# A helical minibinder for the SRPBCC family protein from Micrococcales

Target, SRPBCC family protein: MRLQRIVTVEKPLEKVFAYLSDFTTTTEWDPGTVRTVRTSGDGGFGTEYQNTSTFAGRQTELTYVVVDLVPNRHISLRGENKTVIANDTMTFREAGGKTEVTYTADFTFKGITRFIAPFLKPAFTRLGDEAETGMASALARL

Starting binder, the first parent sequence: NERRRKLRRIAELIREIRELLREARRLARELGDSAEELAETIRQISDSLSRIVARVARDPDIDLDEVIYMLEVLKEAIEDVIARLRRRLRERQ

Predicted starting complex, target first:
């Protein structure tokens, strides 16, 4: 199950990347995130975060690891718990004096949770819409 | 005990979903071809329920809280289908 949202902001790309590549800022801009804390690393490749989020009426926890990072171009994280794998990628480009961020999240359900995944689509759509709005708002304040 | 209470809740949810599936099938038959996409959703919910029931029967260590959650998701899905079917039937009149 895949979500993709695009946010464009009139801010320097390097400033936008510095903010979003620190995954703990999801606590600030993602309404679905209760908290994200760094548990290992310095923000580079292999950095680990513990994310606590609300989704589809319950609280979930995922461990995220930075799996790809090219400064000022993209960052990818892999989140996982017992029921789901999340692959998150943010890409950054400059377009017309603005910074364009593309956030892509791919969710793969594990075990018996797969049997209900199709019925969670409305909740994923809400998650994506709220996150897009929150990201745009936070980036505007940079 | 707590396990027995959870198994009783699971049995109740399964009965409720089966009753809702019967009602949804009845409404979809009344609408005929105009309910085709909702009839497919009914089949998907029914298939998911059957898979959950089979897994519960087969796995003595299954997390019963997770099963209850999944059944609640299915119940909400079939309740939504019924609401959409009833709205369409009212609109035909």

Every structure and binding outcome described here was computed by a structure prediction model; none was measured in the laboratory.

## Helices 2 and 3 beside Ile112 and Arg58

The first mutant combined Arg55→Ile, Tyr69→Phe and Ala77→Gly. In the parent sequence, binder Arg55 on helix 2 packed against target Ile112. On helix 3, Tyr69 lay against target Arg58 and Ala77 against target Phe119. Predicted binding was much weaker, so the parent sequence stayed. The model could not place this mutant with confidence, which leaves no contacts to explain the loss. Glycine does loosen helices, but the three mutations were not separated.

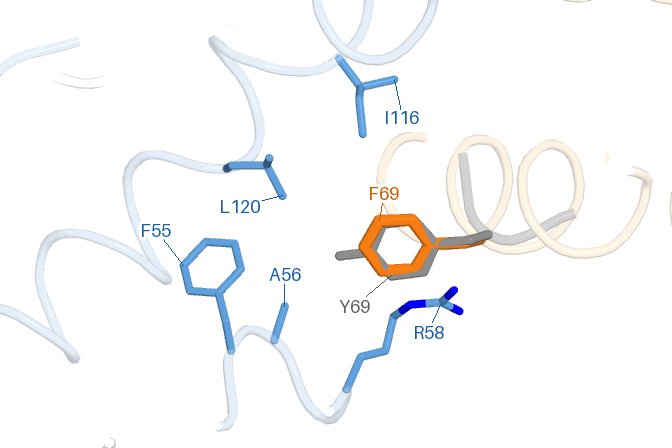
Tyr69→Phe in the binder, old side chain gray and new one orange, with target Phe55, Ala56, Arg58, Ile116 and Leu120 in blue. The close-ups each come from a single predicted structure, whose polar contacts are dashed; the description keeps to bonds found in a majority of the models.

The next mutant carried Glu30→Ala on helix 1, with Arg55→Glu and Arg58→Gly on helix 2. Of the three original binder residues, only Arg55 touched the target, at Ile112. The set was predicted to be neutral, and the parent sequence was kept. Glu55 still packed on target Ile112 and also reached Phe115, while positions 30 and 58 remained without steady contacts. Reversing the charge at position 55 thus appeared tolerable in this combination.

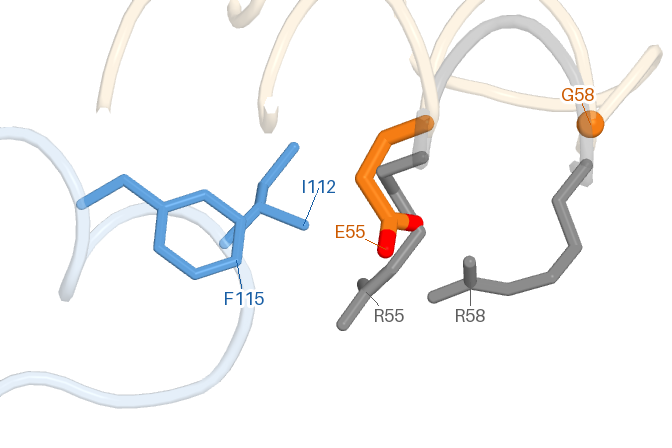
Arg55→Glu and Arg58→Gly in the binder, with target Ile112 and Phe115.

Arg51→Glu, Glu66→Ile and Tyr69→Leu came next. Binder Arg51 had packed on target Phe115, Glu66 had formed a salt bridge with target Arg58, and Tyr69 had covered that same arginine. This mutant was inferior by the score, and the parent sequence was retained. Ile66 moved onto target Thr83, while Glu51 and Leu69 made only marginal contacts. Binder Met70 gained target Thr113, but Ile52 lost Phe115. Losing the ionic partner of target Arg58 probably contributed.

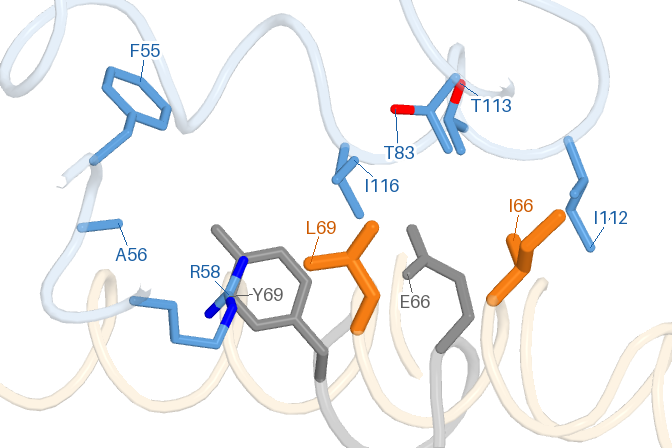
Glu66→Ile and Tyr69→Leu in the binder, with target Phe55, Ala56, Arg58, Thr83, Ile112, Thr113 and Ile116.

Another helix 3 mutant joined Glu66→Lys, Tyr69→Met and Met70→Ile. The parent's Glu66 and Tyr69 both engaged target Arg58, and Met70 packed on target Ile112 and Ile116. The combination was predicted to be deleterious and was not carried forward. Lys66 now lay against Ile112, Met69 stayed on Arg58, and Ile70 kept both isoleucines while adding Thr113. Binder Val73 lost target Leu120. A likely factor is charge: lysine cannot form a salt bridge with arginine, and the two repel.

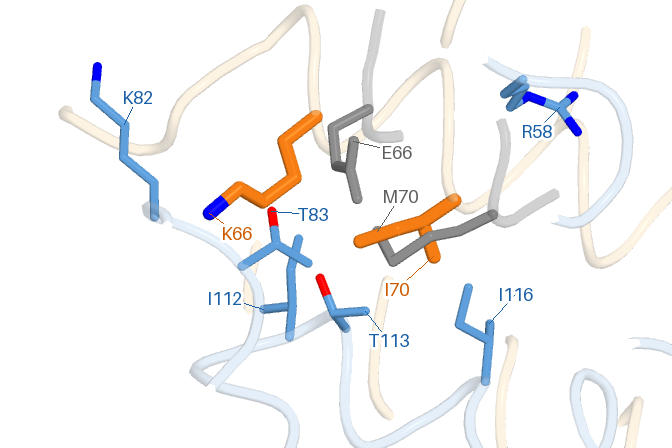
Glu66→Lys and Met70→Ile in the binder, with target Arg58, Lys82, Thr83, Ile112, Thr113 and Ile116.

## Helix 2 against Phe115 and Phe119

Gln44→Phe and Ile52→Leu both fell on helix 2, where binder Gln44 packed on target Phe119 and Ile52 on target Phe115. Predicted binding dropped sharply, and the parent sequence was unchanged. No trustworthy pose emerged, so the contacts cannot say which mutation did the harm. The bulk of phenylalanine at position 44 is one possible cause.

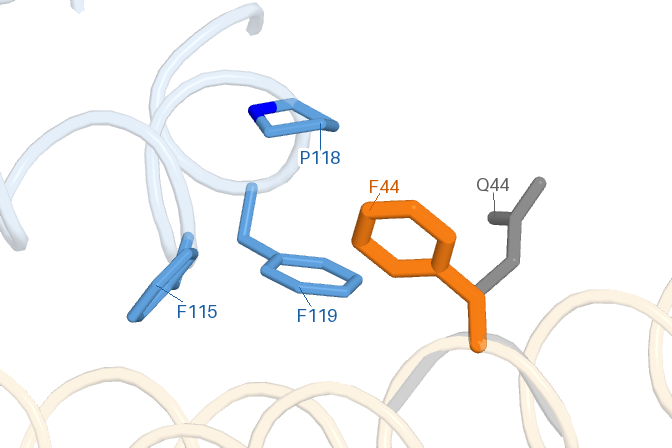
Gln44→Phe in the binder, laid onto the earlier design's pose, with target Phe115, Pro118 and Phe119.

## The Ile112 and Ile116 patch

This mutant combined Ser50→Ala, Arg55→Glu and Met70→Ile. Binder Ser50 had no steady target contact, Arg55 packed on target Ile112, and Met70 on target Ile112 and Ile116. The set was predicted to be beneficial and became the new parent sequence. Its listed contacts were the same as before: Glu55 on Ile112, Ile70 on both isoleucines, and Ala50 on nothing. The contacts therefore do not explain the gain, which belongs to the three mutations together.

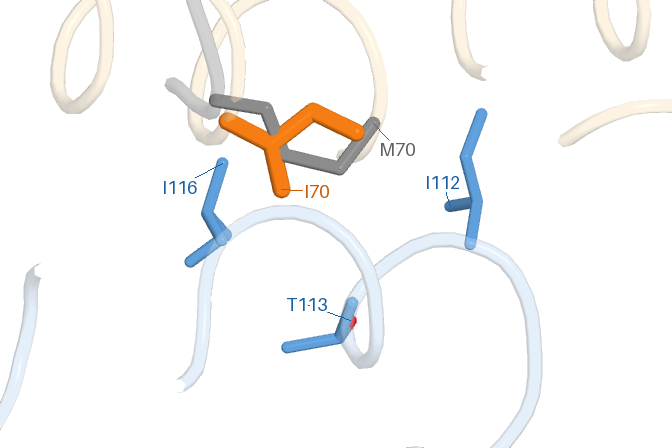
Met70→Ile in the binder, with target Ile112, Thr113 and Ile116.

## Helix 3 from Thr83 to Ala56

Glu66→Leu and Tyr69→Trp were then introduced on helix 3. In the new parent sequence, binder Glu66 formed a salt bridge with target Arg58, hydrogen-bonded to Thr113 and packed on Ile112. Tyr69 covered Arg58 and hydrogen-bonded to the backbone of target Ala56. By the score the mutant was superior, and it became the parent sequence in turn. Leu66 packed on Arg58, Thr83 and Ile112. Trp69 kept the backbone hydrogen bond and spread over Ala56, Arg58, Ile116 and Leu120, while binder Ser48 gained packing on Phe115. Broader nonpolar and aromatic contact probably outweighed the lost salt bridge.

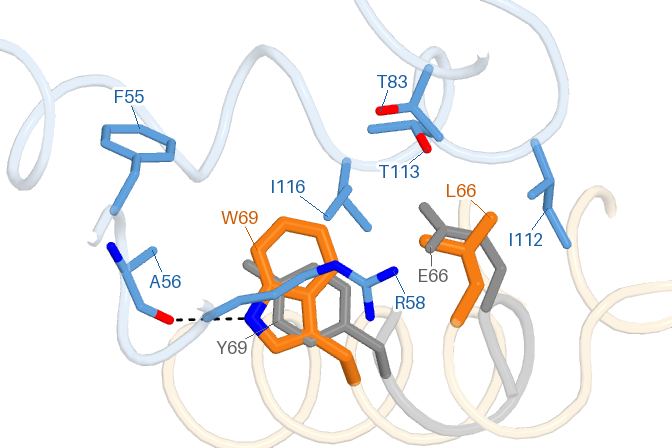
Glu66→Leu and Tyr69→Trp in the binder, with target Phe55, Ala56, Arg58, Thr83, Ile112, Thr113 and Ile116.

The updated parent sequence next received Arg51→Thr, Leu66→Tyr and Leu74→Val. Binder Arg51 had packed on target Phe115, Leu66 on Arg58, Thr83 and Ile112, and Leu74 on Phe119. Predicted binding was far weaker, and the mutant was set aside. Tyr66 kept all its packing and even added hydrogen bonds to Thr113, and Thr51 stayed on Phe115. Val74, however, only grazed Ile116, and Ile52 lost both Ile112 and Phe115. The shorter valine plausibly left Phe119 poorly covered.

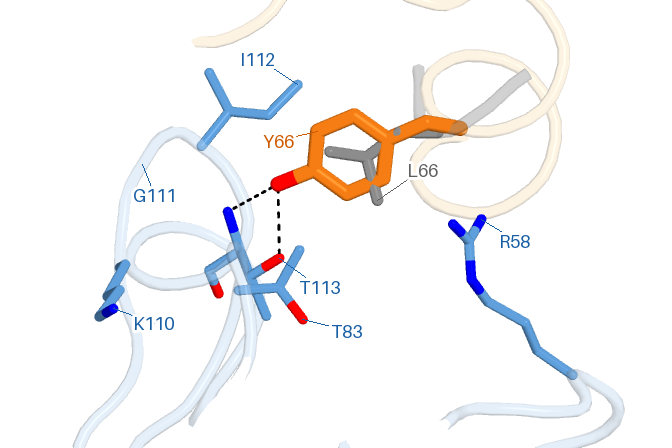
Leu66→Tyr in the binder, with target Arg58, Thr83, Lys110, Gly111, Ile112 and Thr113.

Glu55→Ala and Trp69→Phe paired a helix 2 mutation with one on helix 3. Glu55 packed on target Ile112; Trp69 held the backbone of Ala56 and packed on Ala56, Arg58, Ile116 and Leu120. The pair was predicted to be deleterious, and the parent sequence stood. Ala55 hardly reached Ile112, and Phe69 kept only Ala56 and Arg58. Binder Ile52 also lost Ile112. Phenylalanine is smaller than tryptophan and has no side-chain group for hydrogen bonding, which fits the lost contacts.

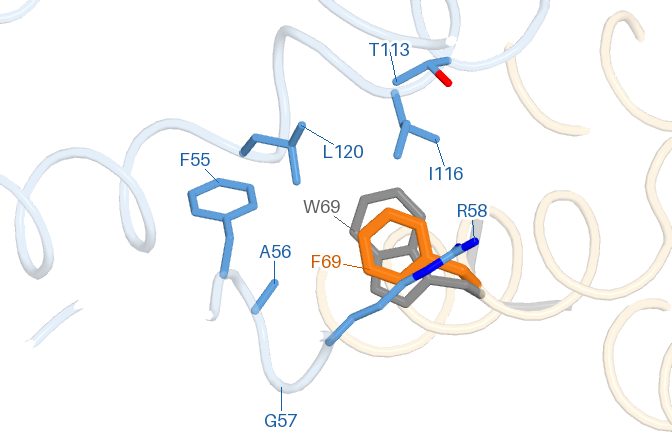
Trp69→Phe in the binder, with target Phe55, Ala56, Gly57, Arg58, Thr113, Ile116 and Leu120.

## Ile112, Phe115 and Phe119

On helix 2, Ile52→Ala was combined with Glu55→Asp. Binder Ile52 packed on target Ile112 and Phe115, and Glu55 on Ile112. The mutant was greatly inferior by the score and was not adopted. Asp55 still packed on Ile112, but Ala52 made only faint contact with its two former partners. The loss of nonpolar bulk at position 52 is the likelier reason, though the mutations were not tested apart.

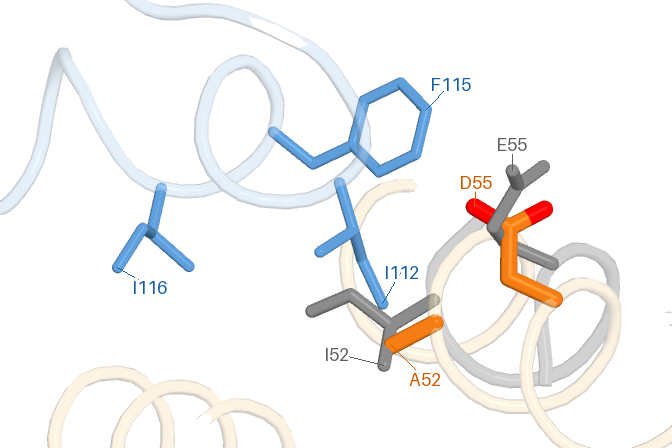
Ile52→Ala and Glu55→Asp in the binder, with target Ile112, Phe115 and Ile116.

Ile52→Trp, Asp65→Ser and Leu74→Lys formed the following mutant. Binder Ile52 sat on target Ile112 and Phe115, Asp65 was only marginally near Arg58, and Leu74 packed on Phe119. Computed binding was much weaker, leaving the parent sequence in place. No reliable pose was obtained. A charged lysine facing Phe119 and an oversized tryptophan at position 52 are both plausible problems.

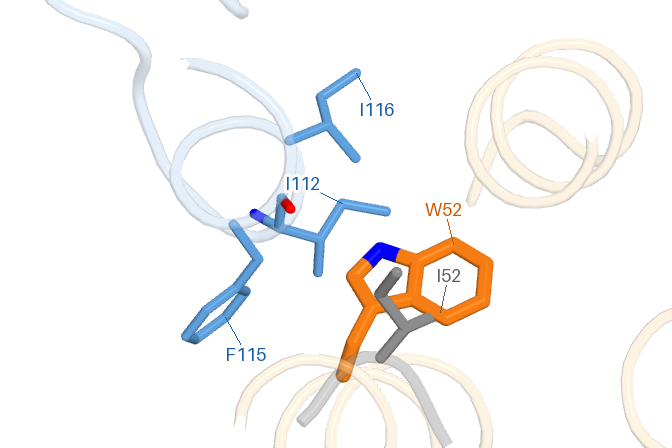
Ile52→Trp in the binder, with target Ile112, Phe115 and Ile116.

Three helix 3 mutations followed together: Leu66→Tyr, Val67→Phe and Leu74→Tyr. Binder Leu66 packed on target Arg58, Thr83 and Ile112, Val67 barely met Ile112, and Leu74 covered Phe119. The set was predicted to be strongly deleterious and was dropped. Tyr66 preserved its packing and gained hydrogen bonds to Thr113, and Tyr74 touched Ile116 as well as Phe119. Phe67 had no steady contact, and Ser48 lost its packing on Phe115. These contacts alone do not account for so large a drop.

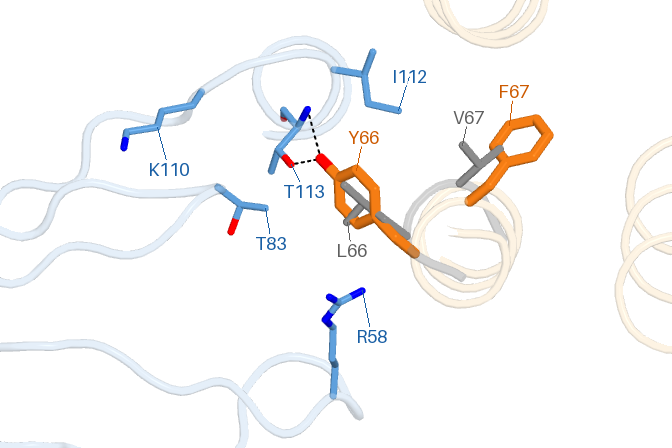
Leu66→Tyr and Val67→Phe in the binder, with target Arg58, Thr83, Lys110, Ile112 and Thr113.

Glu55→His and Leu74→Lys altered two residues that packed on target Ile112 and Phe119, respectively. Predicted binding again fell steeply, and the parent sequence remained. The pose was too uncertain to interpret. Placing a charged lysine against the nonpolar Phe119 surface may be part of the cause, but histidine at position 55 cannot be excluded.

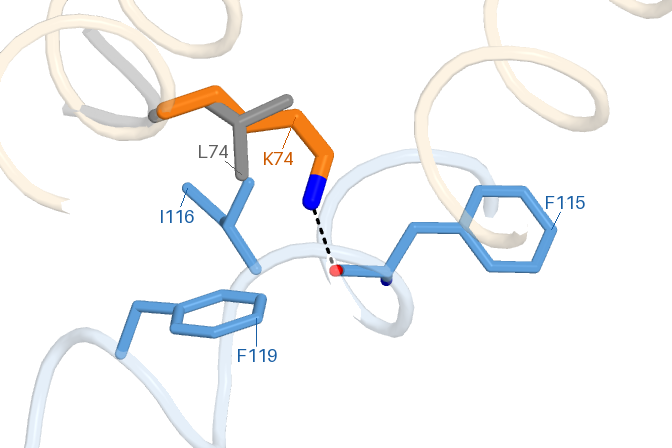
Leu74→Lys in the binder, with target Phe115, Ile116 and Phe119.

## Positions 66 and 69 with their helix 2 neighbors

The mutant with Leu66→Phe and Trp69→Tyr changed two central helix 3 contacts. Binder Leu66 covered target Arg58, Thr83 and Ile112, while Trp69 packed on Ala56, Arg58, Ile116 and Leu120 and held the Ala56 backbone. It scored far below the parent sequence, which was kept. Phe66 lost Arg58, Tyr69 retained only Arg58, and Ile52 lost Ile112. The smaller aromatic surface at position 69 probably mattered.

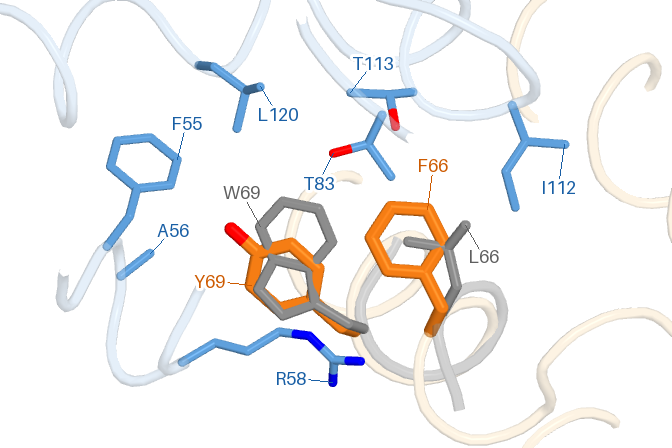
Leu66→Phe and Trp69→Tyr in the binder, with target Phe55, Ala56, Arg58, Thr83, Ile112, Thr113 and Leu120.

Ile45→Val, Ile52→Leu and Leu66→Ile exchanged similar nonpolar residues. Binder Ile45 packed on target Phe119, Ile52 on Ile112 and Phe115, and Leu66 on Arg58, Thr83 and Ile112. Predicted binding was weaker, so none was carried forward. Val45 and Leu52 kept their partners, and Glu55 gained Phe115. Ile66 lost Arg58, a modest change in shape that may explain part of the result.

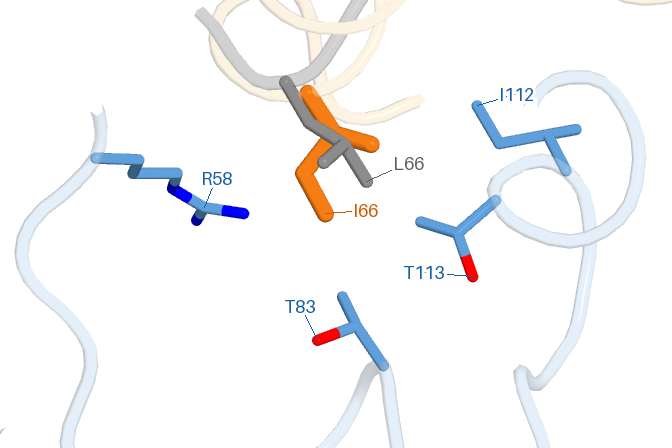
Leu66→Ile in the binder, with target Arg58, Thr83, Ile112 and Thr113.

Leu66→Asp was tested alongside Val73→Leu. Binder Leu66 made the contacts just described, and Val73 packed on target Ile116 and Leu120. The mutant was inferior by the score and was left behind. Asp66 formed a salt bridge with Arg58 but lost Thr83 and Ile112. Leu73 exchanged Leu120 for Ala56, and Trp69 lost Ile116 and Leu120. Here the salt bridge apparently did not compensate for the lost nonpolar packing.

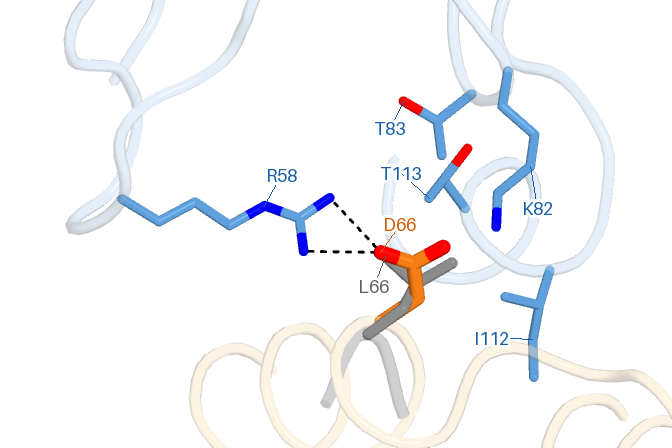
Leu66→Asp in the binder, with target Arg58, Lys82, Thr83, Ile112 and Thr113.

Ile45→Leu, Ile52→Leu and Val67→Lys made up another mutant. Binder Ile45 packed on target Phe119, Ile52 on Ile112 and Phe115, and Val67 only brushed Ile112. The combination was predicted to be deleterious, and the parent sequence was unchanged. Leu45 kept Phe119 and Lys67 remained marginal, but Leu52 lost Phe115. That lost packing is the clearest clue, though not proof of the cause.

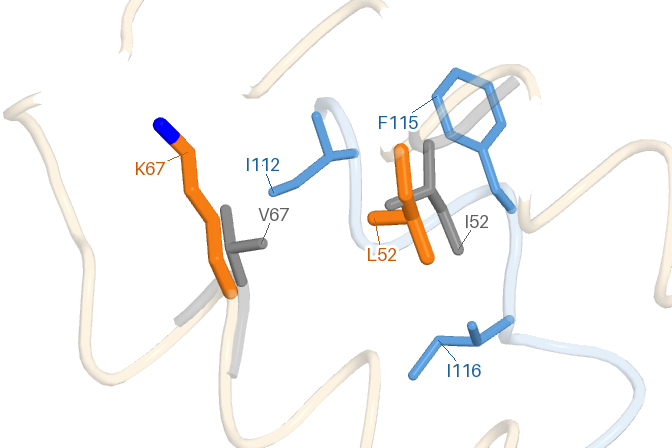
Ile52→Leu and Val67→Lys in the binder, with target Ile112, Phe115 and Ile116.

## Ser48 and Arg51 near Phe115

Ser48→Ala and Arg51→Lys changed two helix 2 residues at target Phe115. Binder Ser48 hydrogen-bonded to the backbone of Phe115 and packed on it, as did Arg51 through packing alone. The pair was predicted to be neutral, so the parent sequence was kept. Ala48 made only slight contact with Phe115 and Phe119, whereas Lys51 still packed on Phe115. Keeping a long, positively charged side chain at position 51 may have helped preserve binding.

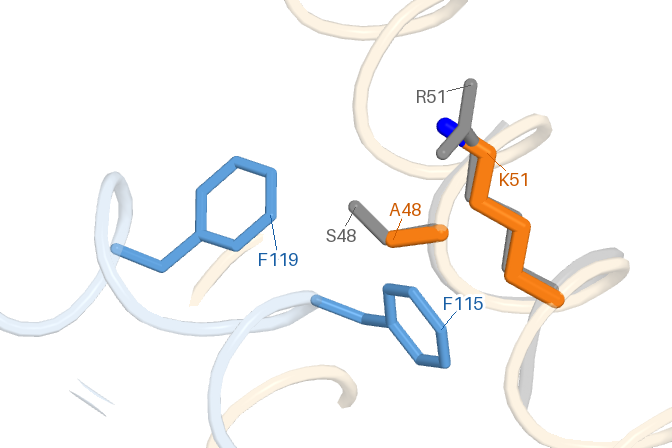
Ser48→Ala and Arg51→Lys in the binder, with target Phe115 and Phe119.

## The best design overall

The best design was the parent sequence that had gained Glu66→Leu and Tyr69→Trp on top of Ser50→Ala, Arg55→Glu and Met70→Ile. Its predicted binding was far stronger than the starting design's, with a confidently modelled interface.

Final binder: NERRRKLRRIAELIREIRELLREARRLARELGDSAEELAETIRQISDSLARIVAEVARDPDIDLDLVIWILEVLKEAIEDVIARLRRRLRERQ

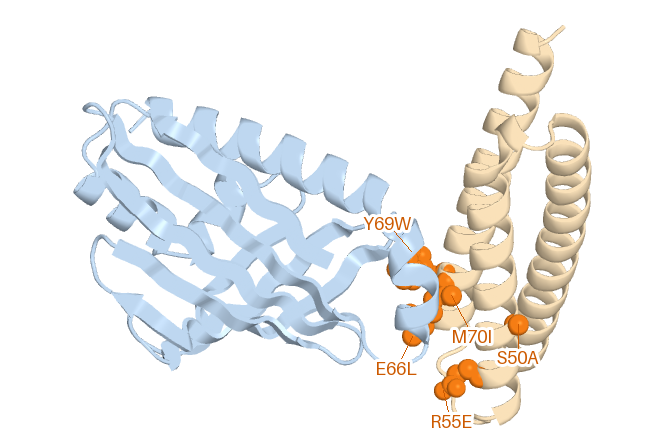
The whole final complex, target pale blue and binder pale orange, with side chains that differ from the start shown as orange spheres.

## What this target wants from a binder

The predictions favor a nonpolar surface on helices 2 and 3 that covers target Ile112, Phe115, Ile116 and Phe119, with a broad aromatic residue reaching Ala56 and Arg58. Tryptophan at binder position 69 suits that edge best so far: every mutant with phenylalanine, tyrosine, leucine or methionine introduced there scored worse, though always alongside other mutations.

At position 66, leucine is favored over the charged, aromatic and isoleucine alternatives tried. Extra polar contacts there, whether a salt bridge to Arg58 or hydrogen bonds to Thr113, did not ensure stronger predicted binding. Position 52 favors isoleucine; alanine, leucine and tryptophan all appeared in weaker mutants. Position 74 favors leucine against Phe119, and valine, tyrosine and especially charged lysine are best avoided.

Isoleucine at position 70 fits the Ile112 and Ile116 patch, but it appeared in both a better and a worse combination. Glutamate at position 55 is compatible with strong predicted binding, and arginine or lysine at position 51 seems acceptable beside Phe115. The hydrogen bond from Ser48 looks dispensable, at least when paired with Lys51. Because mutations were always tested in groups, these preferences are best treated as guides for single-mutation tests.